The target is large ribosomal subunit protein uL6 from Phenylobacterium zucineum.

Target sequence: MSRIGKKAVAVPSGVTVTIDGQTVTVKGPKGQLAWTVAEEIEVRQEGAEILLSKRDESTRAQAMWGLSRTLVNNMVVGVTQGYEQTLELVGVGYRAAMKGQALSMQLGFSHDVDVAPPAGITFATPKQTEIKISGIDKQLVGETAARIRRLRPPEPYKGKGVRYAGENVRRKEGKKK

Starting minibinder sequence: GIPEDVQELIEMFLRYLERIERYIDEGDKKRALATLEEGARLSRAYAHFYGQDRVYDEMKKELDMALERIRAQ

Predicted complex (target, then binder):
């Protein structure tokens, strides 16, 4: 079927969608998420799809159309598959371990850095140099990873610090004379 | 709901996009391009700082469309 002036999000089996005004609630095997879509975007369900349409031709509506489709899709994937972000600790003496459900890190400060998981987030340390951050809310997983990374961001010379797995850390060459 | 930092990123991006569109409408190609470059740089950096690189991917699609309109002038 043609998508004339609409964007669609597939709703797999096992996911229940409820749309109340502008608020989209998705329920799946892993939990439930809700988000209120901006008023410039019409949202409705047709069969196994969530359809998003612009209510007007404003610049704001155009931008929110693509963003809203992505954010709604992230909720559907989150409640079915979940999301995970991996951080890497680089540097001698930098390490992470679980302290109950919280994260305890040695990052070169005079003390350990302890971080409690936000609601909906689970930490794991498969290795002393790896932190896995899991949850159904993609944006919250990303934000949590970013807050931990900011405790000791990668420095530009040796790349020492906390980085996203696979992050391309821009490095300066060592000094040469 | 969406974390507050993601909402701030989206609002900043929309303000830049509206300025870009205004300069395009006025025929001010130089200011439109300069605003687009600044908005892209800040949106990418902000998204990276808050762990939202994938949200920036969607913003880039809108910036690429605006760039094409600037080049068509």
């Amino acid at each position: 079927m043609s998508r004339i002036g609409k964007k669609a999000v597939a709703v797999p089996s096992g996911v229940t969608v409820t749309i109340d005004g502008q608020t989209v609630t998705v329920k799946g095997p892993k939990g439930q998420l809700a988000w209120t879509v901006a008023e410039e975007i019409e949202v409705r369900q047709e069969g196994a799809e969530i359809l998003l349409s612009k209510r007007d031709e404003s610049t704001r509506a155009q931008a929110m159309w693509g963003l809203s489709r992505t954010l709604v899709n992230n909720m559907v994937v989150g409640v079915t598959q979940g999301y995970e972000q991996t951080l890497e600790l680089v540097g001698v003496g930098y390490r992470a371990a679980m302290k109950g459900q919280a994260l305890s890190m040695q990052l070169g400060f005079s003390h350990d850095v302890d971080v409690a998981p936000p609601a909906g987030i689970t930490f794991a340390t498969p290795k002393q140099t790896e932190i896995k951050i899991s949850g159904i809310d993609k944006q919250l997983v990303g934000e949590t990873a970013a807050r931990i990374r900011r405790l000791r961001p990668p420095e530009p010379y040796k790349g020492k610090g906390v980085r996203y797995a696979g992050e391309n850390v821009r490095r300066k060459e060592g000094k040469k004379k | 709901g969406i974390p507050e930092d993601v909402q701030e990123l989206i609002e900043m991006f929309l303000r830049y996009l509206e300025r870009i569109e205004r300069y395009i409408d006025e025929g001010d190609k130089k200011r439109a391009l300069a605003t687009l470059e600044e908005g892209a740089r800040l949106s990418r950096a902000y998204a990276h700082f808050y762990g939202q690189d994938r949200v920036y991917d969607e913003m880039k699609k809108e910036l690429d469309m605006a760039l094409e309109r600037i080049r068509a002038q």

All structures here are modeled, and every effect on binding is a prediction rather than a measurement.

In round 1, introducing D5T, Y50L and E62V into the binder greatly raises its predicted affinity. Binder Asp5, in the N-terminal loop, holds a negative charge near target Glu143, whereas neutral Thr5 rests against that residue, probably relieving repulsion. In helix 2, Leu50 makes only light contact, like the tyrosine before it. In helix 3, Val62 gives up a hydrogen bond to target Gln62 but still lies against Gln62 and Ala63. The binder also shifts on the target, and no single mutation can be credited. All three enter the parent sequence.

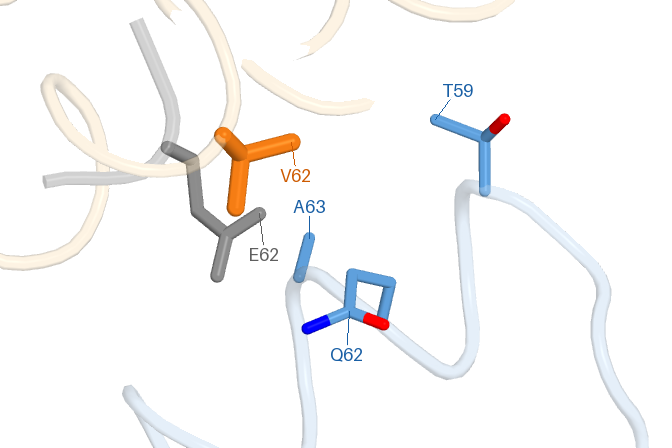
E62V is shown with target Thr59, Gln62 and Ala63, with the old side chain in gray, the new one in orange and target residues in blue. Only one of the repeated predictions is pictured each time, with dashes for its possible hydrogen bonds; some don't hold up in repeat predictions, and the text doesn't count them.

Carrying V6N in round 2, the binder is predicted to bind far more weakly than the parent sequence. Val6, in helix 1, sits against target Gln139 and hydrogen bonds through its backbone to target Glu143. Asn6 keeps the first contact but loses the bond, and binder Thr5 also parts from Glu143. The site appears to suit a compact nonpolar side chain better than an amide, and Val6 stays.

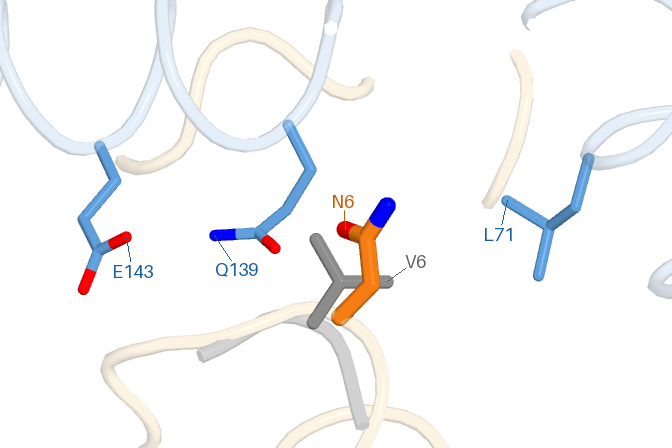
V6N is shown with target Leu71, Gln139 and Glu143.

In round 3, V55F probably leaves the design a weaker binder in the model. Val55, in helix 3, only grazes target Leu67 and Leu71, while the phenyl ring presses against both and reaches target Gln139. The added nonpolar contact brings no evident benefit, perhaps because the ring is too bulky for the space. Val55 is kept.

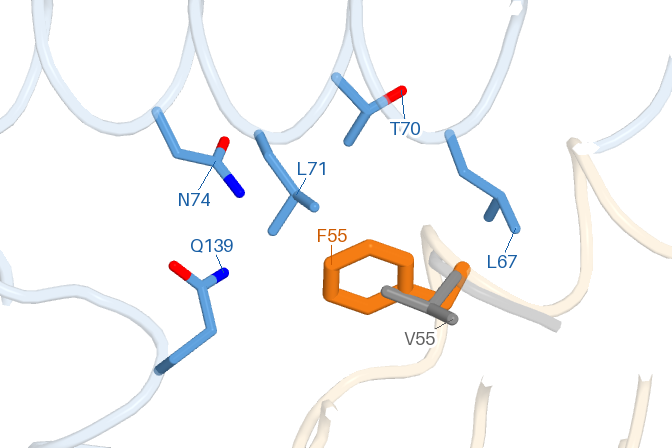
V55F is shown with target Leu67, Thr70, Leu71, Asn74 and Gln139.

For V6Y in round 4, the model expects binding to fall sharply. Tyr6 preserves the valine's contacts with target Gln139 and Glu143 and extends to target Leu71. However, binder Thr5, Met59 and Val62 lose their contacts with target Glu143, Leu67 and Gln62, respectively. A large ring here may disturb the seating of the rest of the binder, and the mutation is dropped.

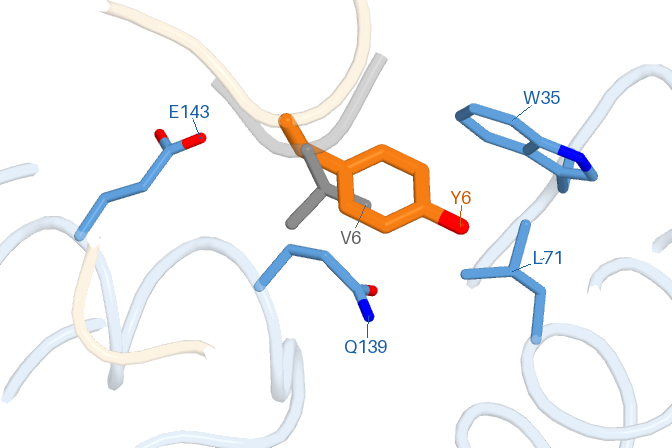
V6Y is shown with target Trp35, Leu71, Gln139 and Glu143.

With E4N and Q52H in round 5, the binder ends up with about the same predicted affinity as before. Both positions lie in binder loops. Glu4 brushes target Glu143, whereas Asn4 leans on target Arg150. Gln52 hydrogen bonds to the backbone of target Lys138, and His52 replaces that bond with packing against the same residue. These exchanges may be minor or may cancel, and neither is retained.

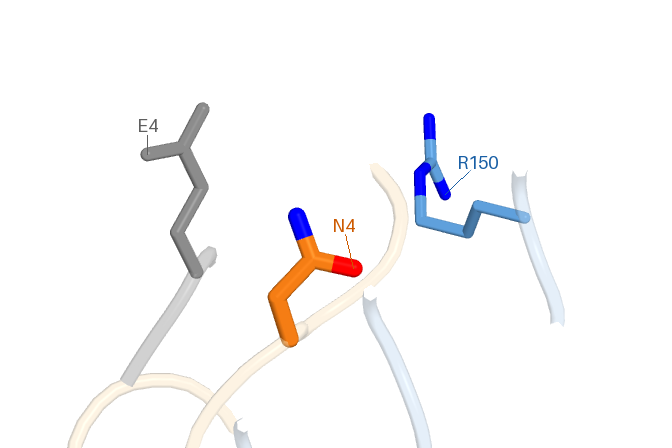
E4N is shown with target Arg150.

In round 6, introducing T5H greatly lowers the binder's predicted affinity. Thr5 fits against target Glu143, which His5 hardly reaches. The binder shifts, its N-terminus meeting target Ala34, Trp35 and Leu71 while its helices lose contacts with target Thr59, Gly66 and Leu67. The smaller threonine seems to support a better overall placement, and it remains in the parent sequence.

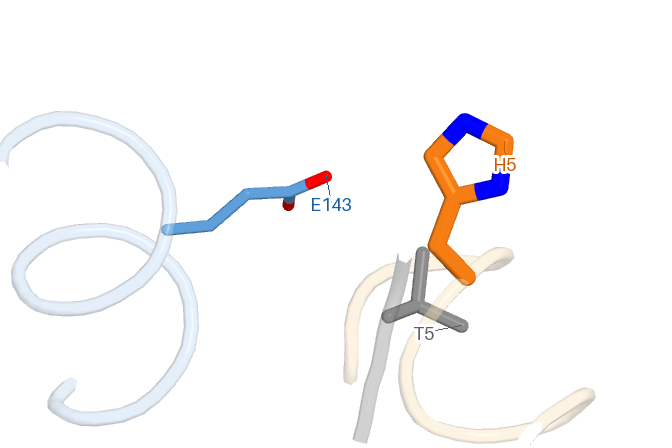
T5H is shown with target Glu143.

Carrying Q52T and V55W in round 7, the binder is severely impaired in modeled binding relative to the parent sequence. The shorter Thr52 loses the hydrogen bond to the target Lys138 backbone and merely skims target Gln139. Trp55 makes firmer contact with target Leu67 than valine does. Excess bulk at binder position 55 would agree with round 3, but the two effects cannot be separated. Both mutations are discarded.

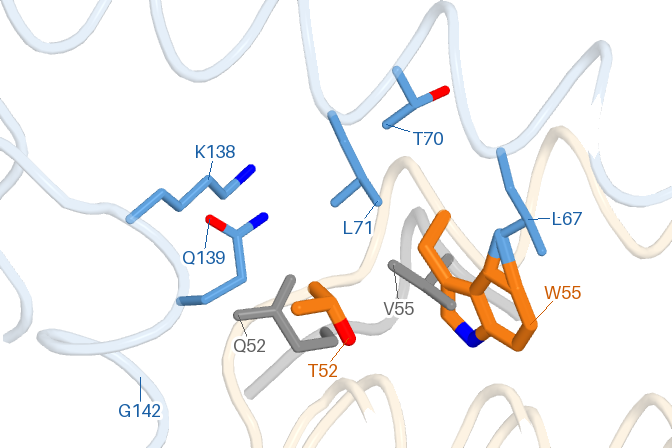
V55W and Q52T are shown with target Leu67, Thr70, Leu71, Lys138, Gln139 and Gly142.

In round 8, Q52W and V62H leave the design a much weaker binder by prediction. They replace the glutamine that bonds to target Lys138 and the valine that lies against target Gln62 and Ala63. The variant cannot be placed reliably on the target, so its contacts are unknown. Crowding by either ring is plausible, and the parent sequence stands.

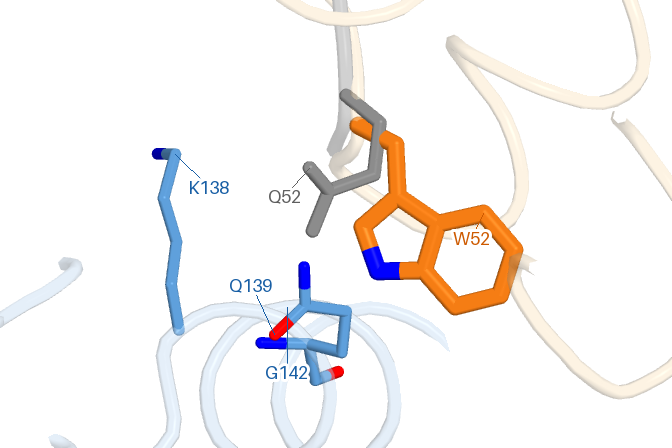
Q52W is shown with target Lys138, Gln139 and Gly142.

For E21L, M59W and R69T in round 9, the model expects a steep drop in binding. In the parent sequence, binder Glu21 hydrogen bonds to target Thr59, binder Arg69 grazes the same threonine, and binder Met59 rests on target Leu67. A leucine side chain cannot form that bond, and tryptophan needs much more room than methionine. With no dependable bound structure, the cause remains open, and none of the three is kept.

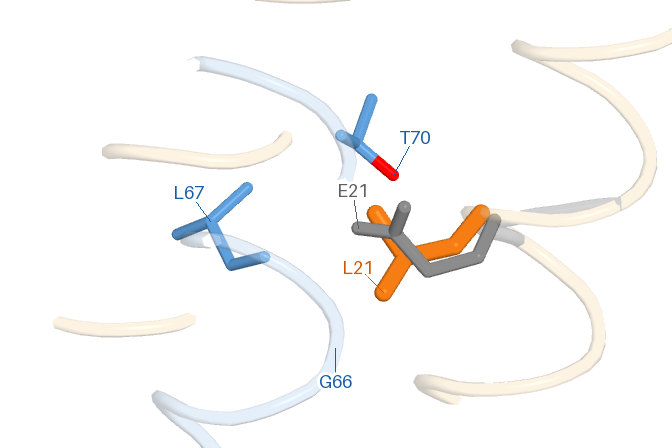
E21L is shown with target Gly66, Leu67 and Thr70, with the old binder superimposed on the new pose.

As for M59F in round 10, the binder ends up with far worse predicted binding. Phe59, in helix 3, contacts target Leu67 as Met59 does, and other contacts are gained, so the contacts do not explain the loss. Flexible methionine may adapt to this surface better than a rigid ring, which would also fit round 9. Met59 stays.

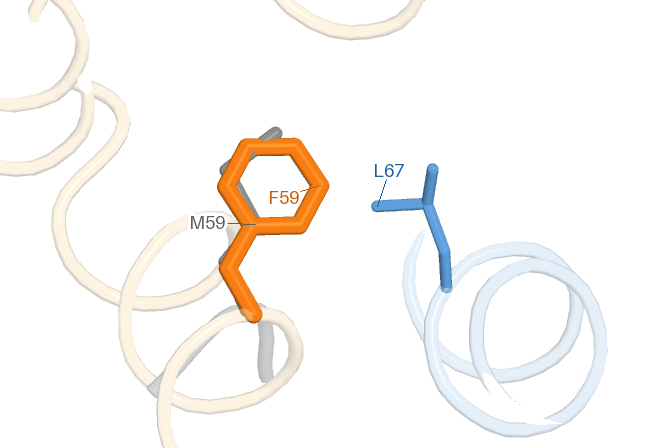
M59F is shown with target Leu67.

In round 11, introducing E4K keeps the binder's predicted affinity about level. Glu4 lies at the edge of contact with target Glu143, and Lys4 only brushes Glu143 and Arg150. Elsewhere, binder Val62 loses contact with target Gln62. Tolerance of a charge reversal suggests that this loop position contributes little, in keeping with round 5. The mutation is not adopted.

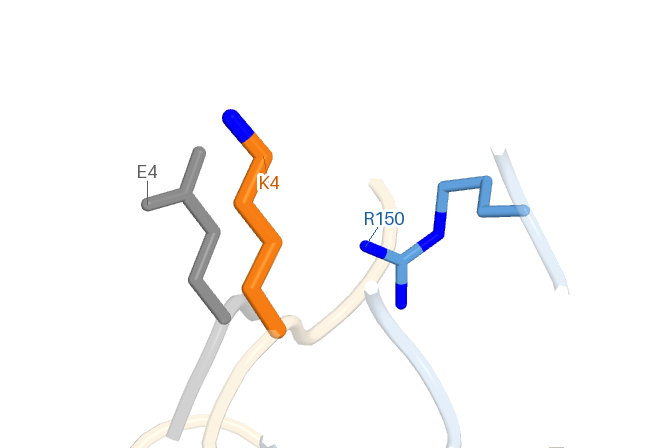
E4K is shown with target Arg150.

Carrying F13Y and F49E in round 12, the binder improves on the parent sequence in predicted binding. In helix 1, Phe13 scarcely meets target Ala63, whereas Tyr13 settles against Ala63 and Leu67. In helix 2, Phe49 loosely borders target Ala146, Arg149 and Tyr164, whereas Glu49 forms a salt bridge with target Arg150 and a backbone hydrogen bond to Tyr164. The backbone of binder Pro3 also bonds to Arg150. A carboxylate plausibly suits this basic patch, although either mutation could account for the gain. Both join the parent sequence.

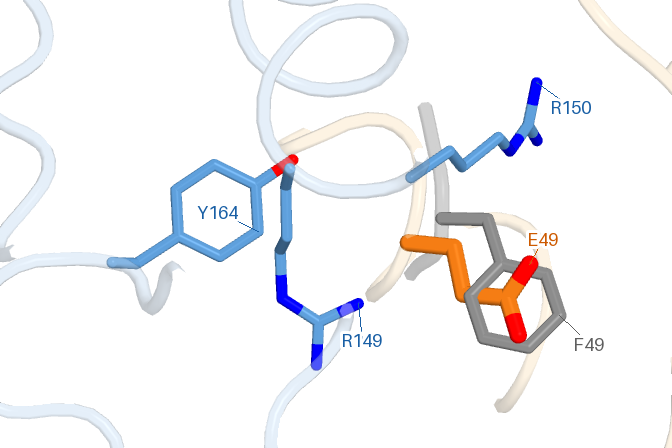
F49E is shown with target Arg149, Arg150 and Tyr164.

In round 13, V6K, Y13V and Q52E leave the binder with a much lower computed affinity. The replaced residues engage target Gln139 and Glu143, Ala63 and Leu67, and Lys138, respectively, and no trustworthy bound arrangement emerges for the variant. A long, charged side chain at binder position 6 may fit poorly, as asparagine and tyrosine seem to, but the other mutations may also contribute. All three are set aside.

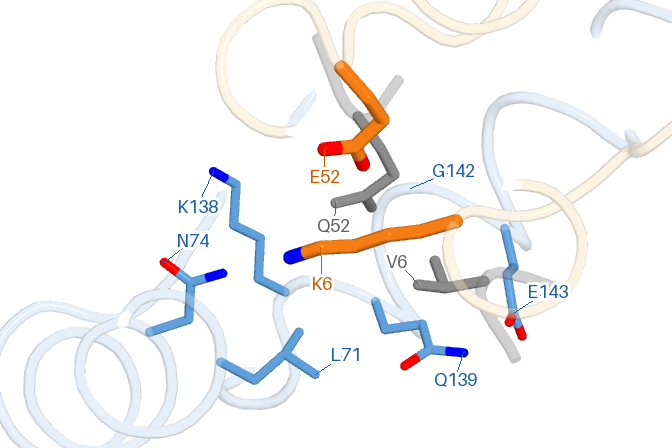
V6K and Q52E are shown with target Leu71, Asn74, Lys138, Gln139, Gly142 and Glu143.

For R41E in round 14, the model expects binding to hold. Neither arginine nor glutamate at this helix 2 position makes lasting contact with the target, which probably explains the tolerance. Among the changes elsewhere, binder Leu14 gains contact with target Arg60, and binder Gln52 loses its bond to target Lys138. The parent sequence retains Arg41.

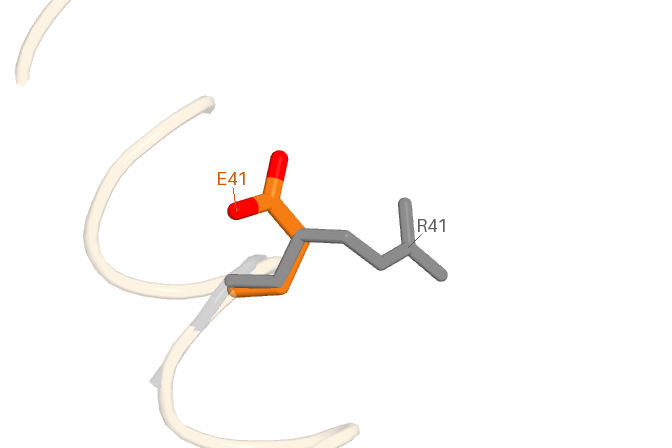
R41E is shown with no target residue close enough to be drawn.

With A66L in round 15, the binder ends up binding better in the model. Ala66, in helix 3, has no consistent partner, but the longer leucine reaches target Thr59, which binder Leu17 and Glu21 also engage. Binder Leu14 gains contact with neighboring target Arg60. The leucine probably extends nonpolar packing around this part of the target helix, and it enters the parent sequence.

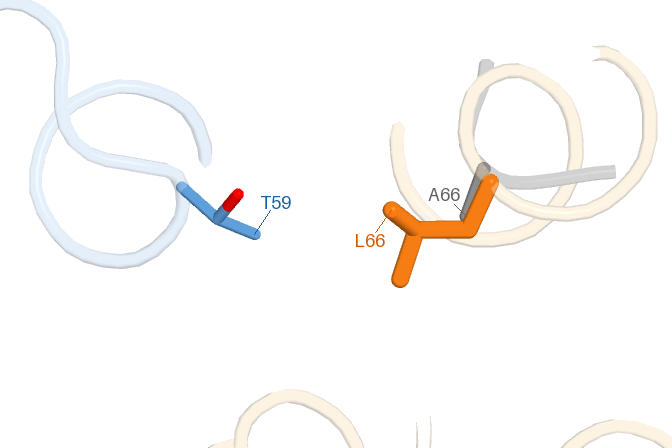
A66L is shown with target Thr59.

In round 16, introducing L14K and M65K leaves predicted affinity about unchanged. Leu14, in helix 1, lies against target Arg60 and Met64, and Lys14 keeps only Met64, presumably through its aliphatic stem. In helix 3, Lys65 loosens the contact that Met65 makes with target Gln62. Binder His48 and Gln52 lose hydrogen bonds to target Glu167 and Lys138, while a salt bridge between binder Glu49 and target Arg149 may help compensate. Neither mutation is carried forward.

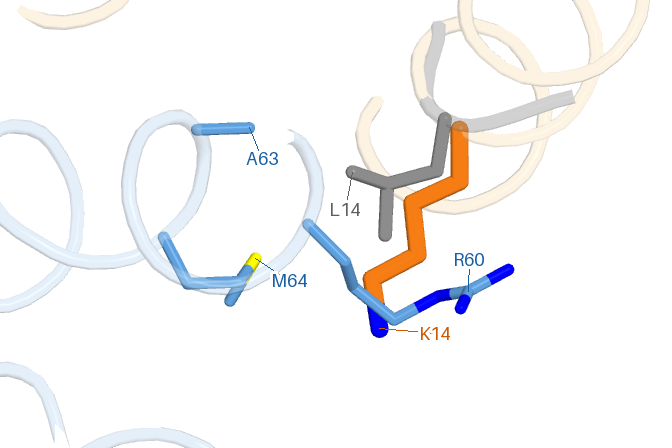
L14K is shown with target Arg60, Ala63 and Met64.

Carrying L14K, H48R and M65K in round 17, the binder is slightly impaired in predicted binding relative to the parent sequence. His48, in helix 2, hydrogen bonds to target Glu167, whereas Arg48 only skims target Tyr164. Lys14 keeps target Met64 but approaches the like charge of target Arg60, Lys65 again grazes target Gln62, and binder Leu66 parts from target Thr59. Comparison with round 16 points to a small cost from H48R, though the bond to Glu167 is absent in both variants and cannot alone explain it. The parent sequence is unchanged.

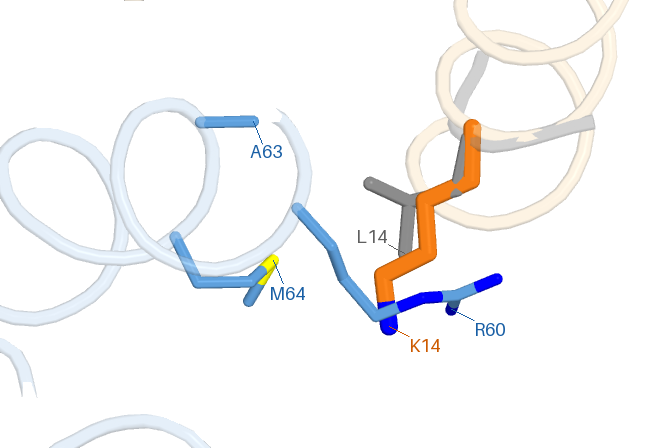
L14K is shown in this variant with target Arg60, Ala63 and Met64.

The best design is that of round 15, which carries D5T, F13Y, F49E, Y50L, E62V and A66L and is predicted to bind far better than the starting minibinder.

Best sequence: GIPETVQELIEMYLRYLERIERYIDEGDKKRALATLEEGARLSRAYAHELGQDRVYDEMKKVLDMLLERIRAQ

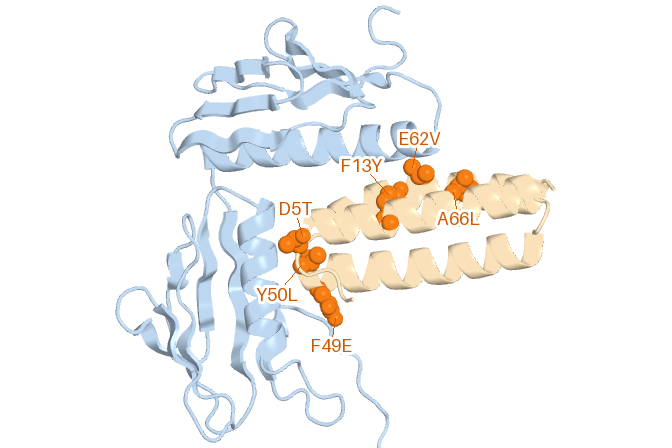
The whole final complex is shown with the target in pale blue, the binder in pale orange and side chains that differ from the start as orange spheres.

The predictions favor a binder that covers the target's helical surface from Thr59 to Leu67 with mostly nonpolar side chains. Binder Ile10, Tyr13, Leu14 and Leu17 supply these from helix 1, and Met59, Val62, Met65 and Leu66 from helix 3. Binder Glu58 adds packing against target Gly66 and Leu67, and binder Glu21 hydrogen bonds to target Thr59. Around target Gln139 and Glu143, the preference is for uncharged binder residues: compact Thr5 and Val6, together with Leu50. Polar groups complete the interface, with acidic binder Glu49 near target Arg149, Arg150 and Tyr164, and binder His48 and Gln52 bonding to target Glu167 and the Lys138 backbone, although those two bonds appear dispensable.

The predictions disfavor histidine at binder position 5, asparagine or tyrosine at 6, and aromatic rings at 59 and probably 55, even where these add contacts. Charge reversals at peripheral binder positions 4 and 41 make little difference. Added size is favored where a side chain falls short of the target, as at binder position 66, and is best avoided where a smaller or more flexible one already fits.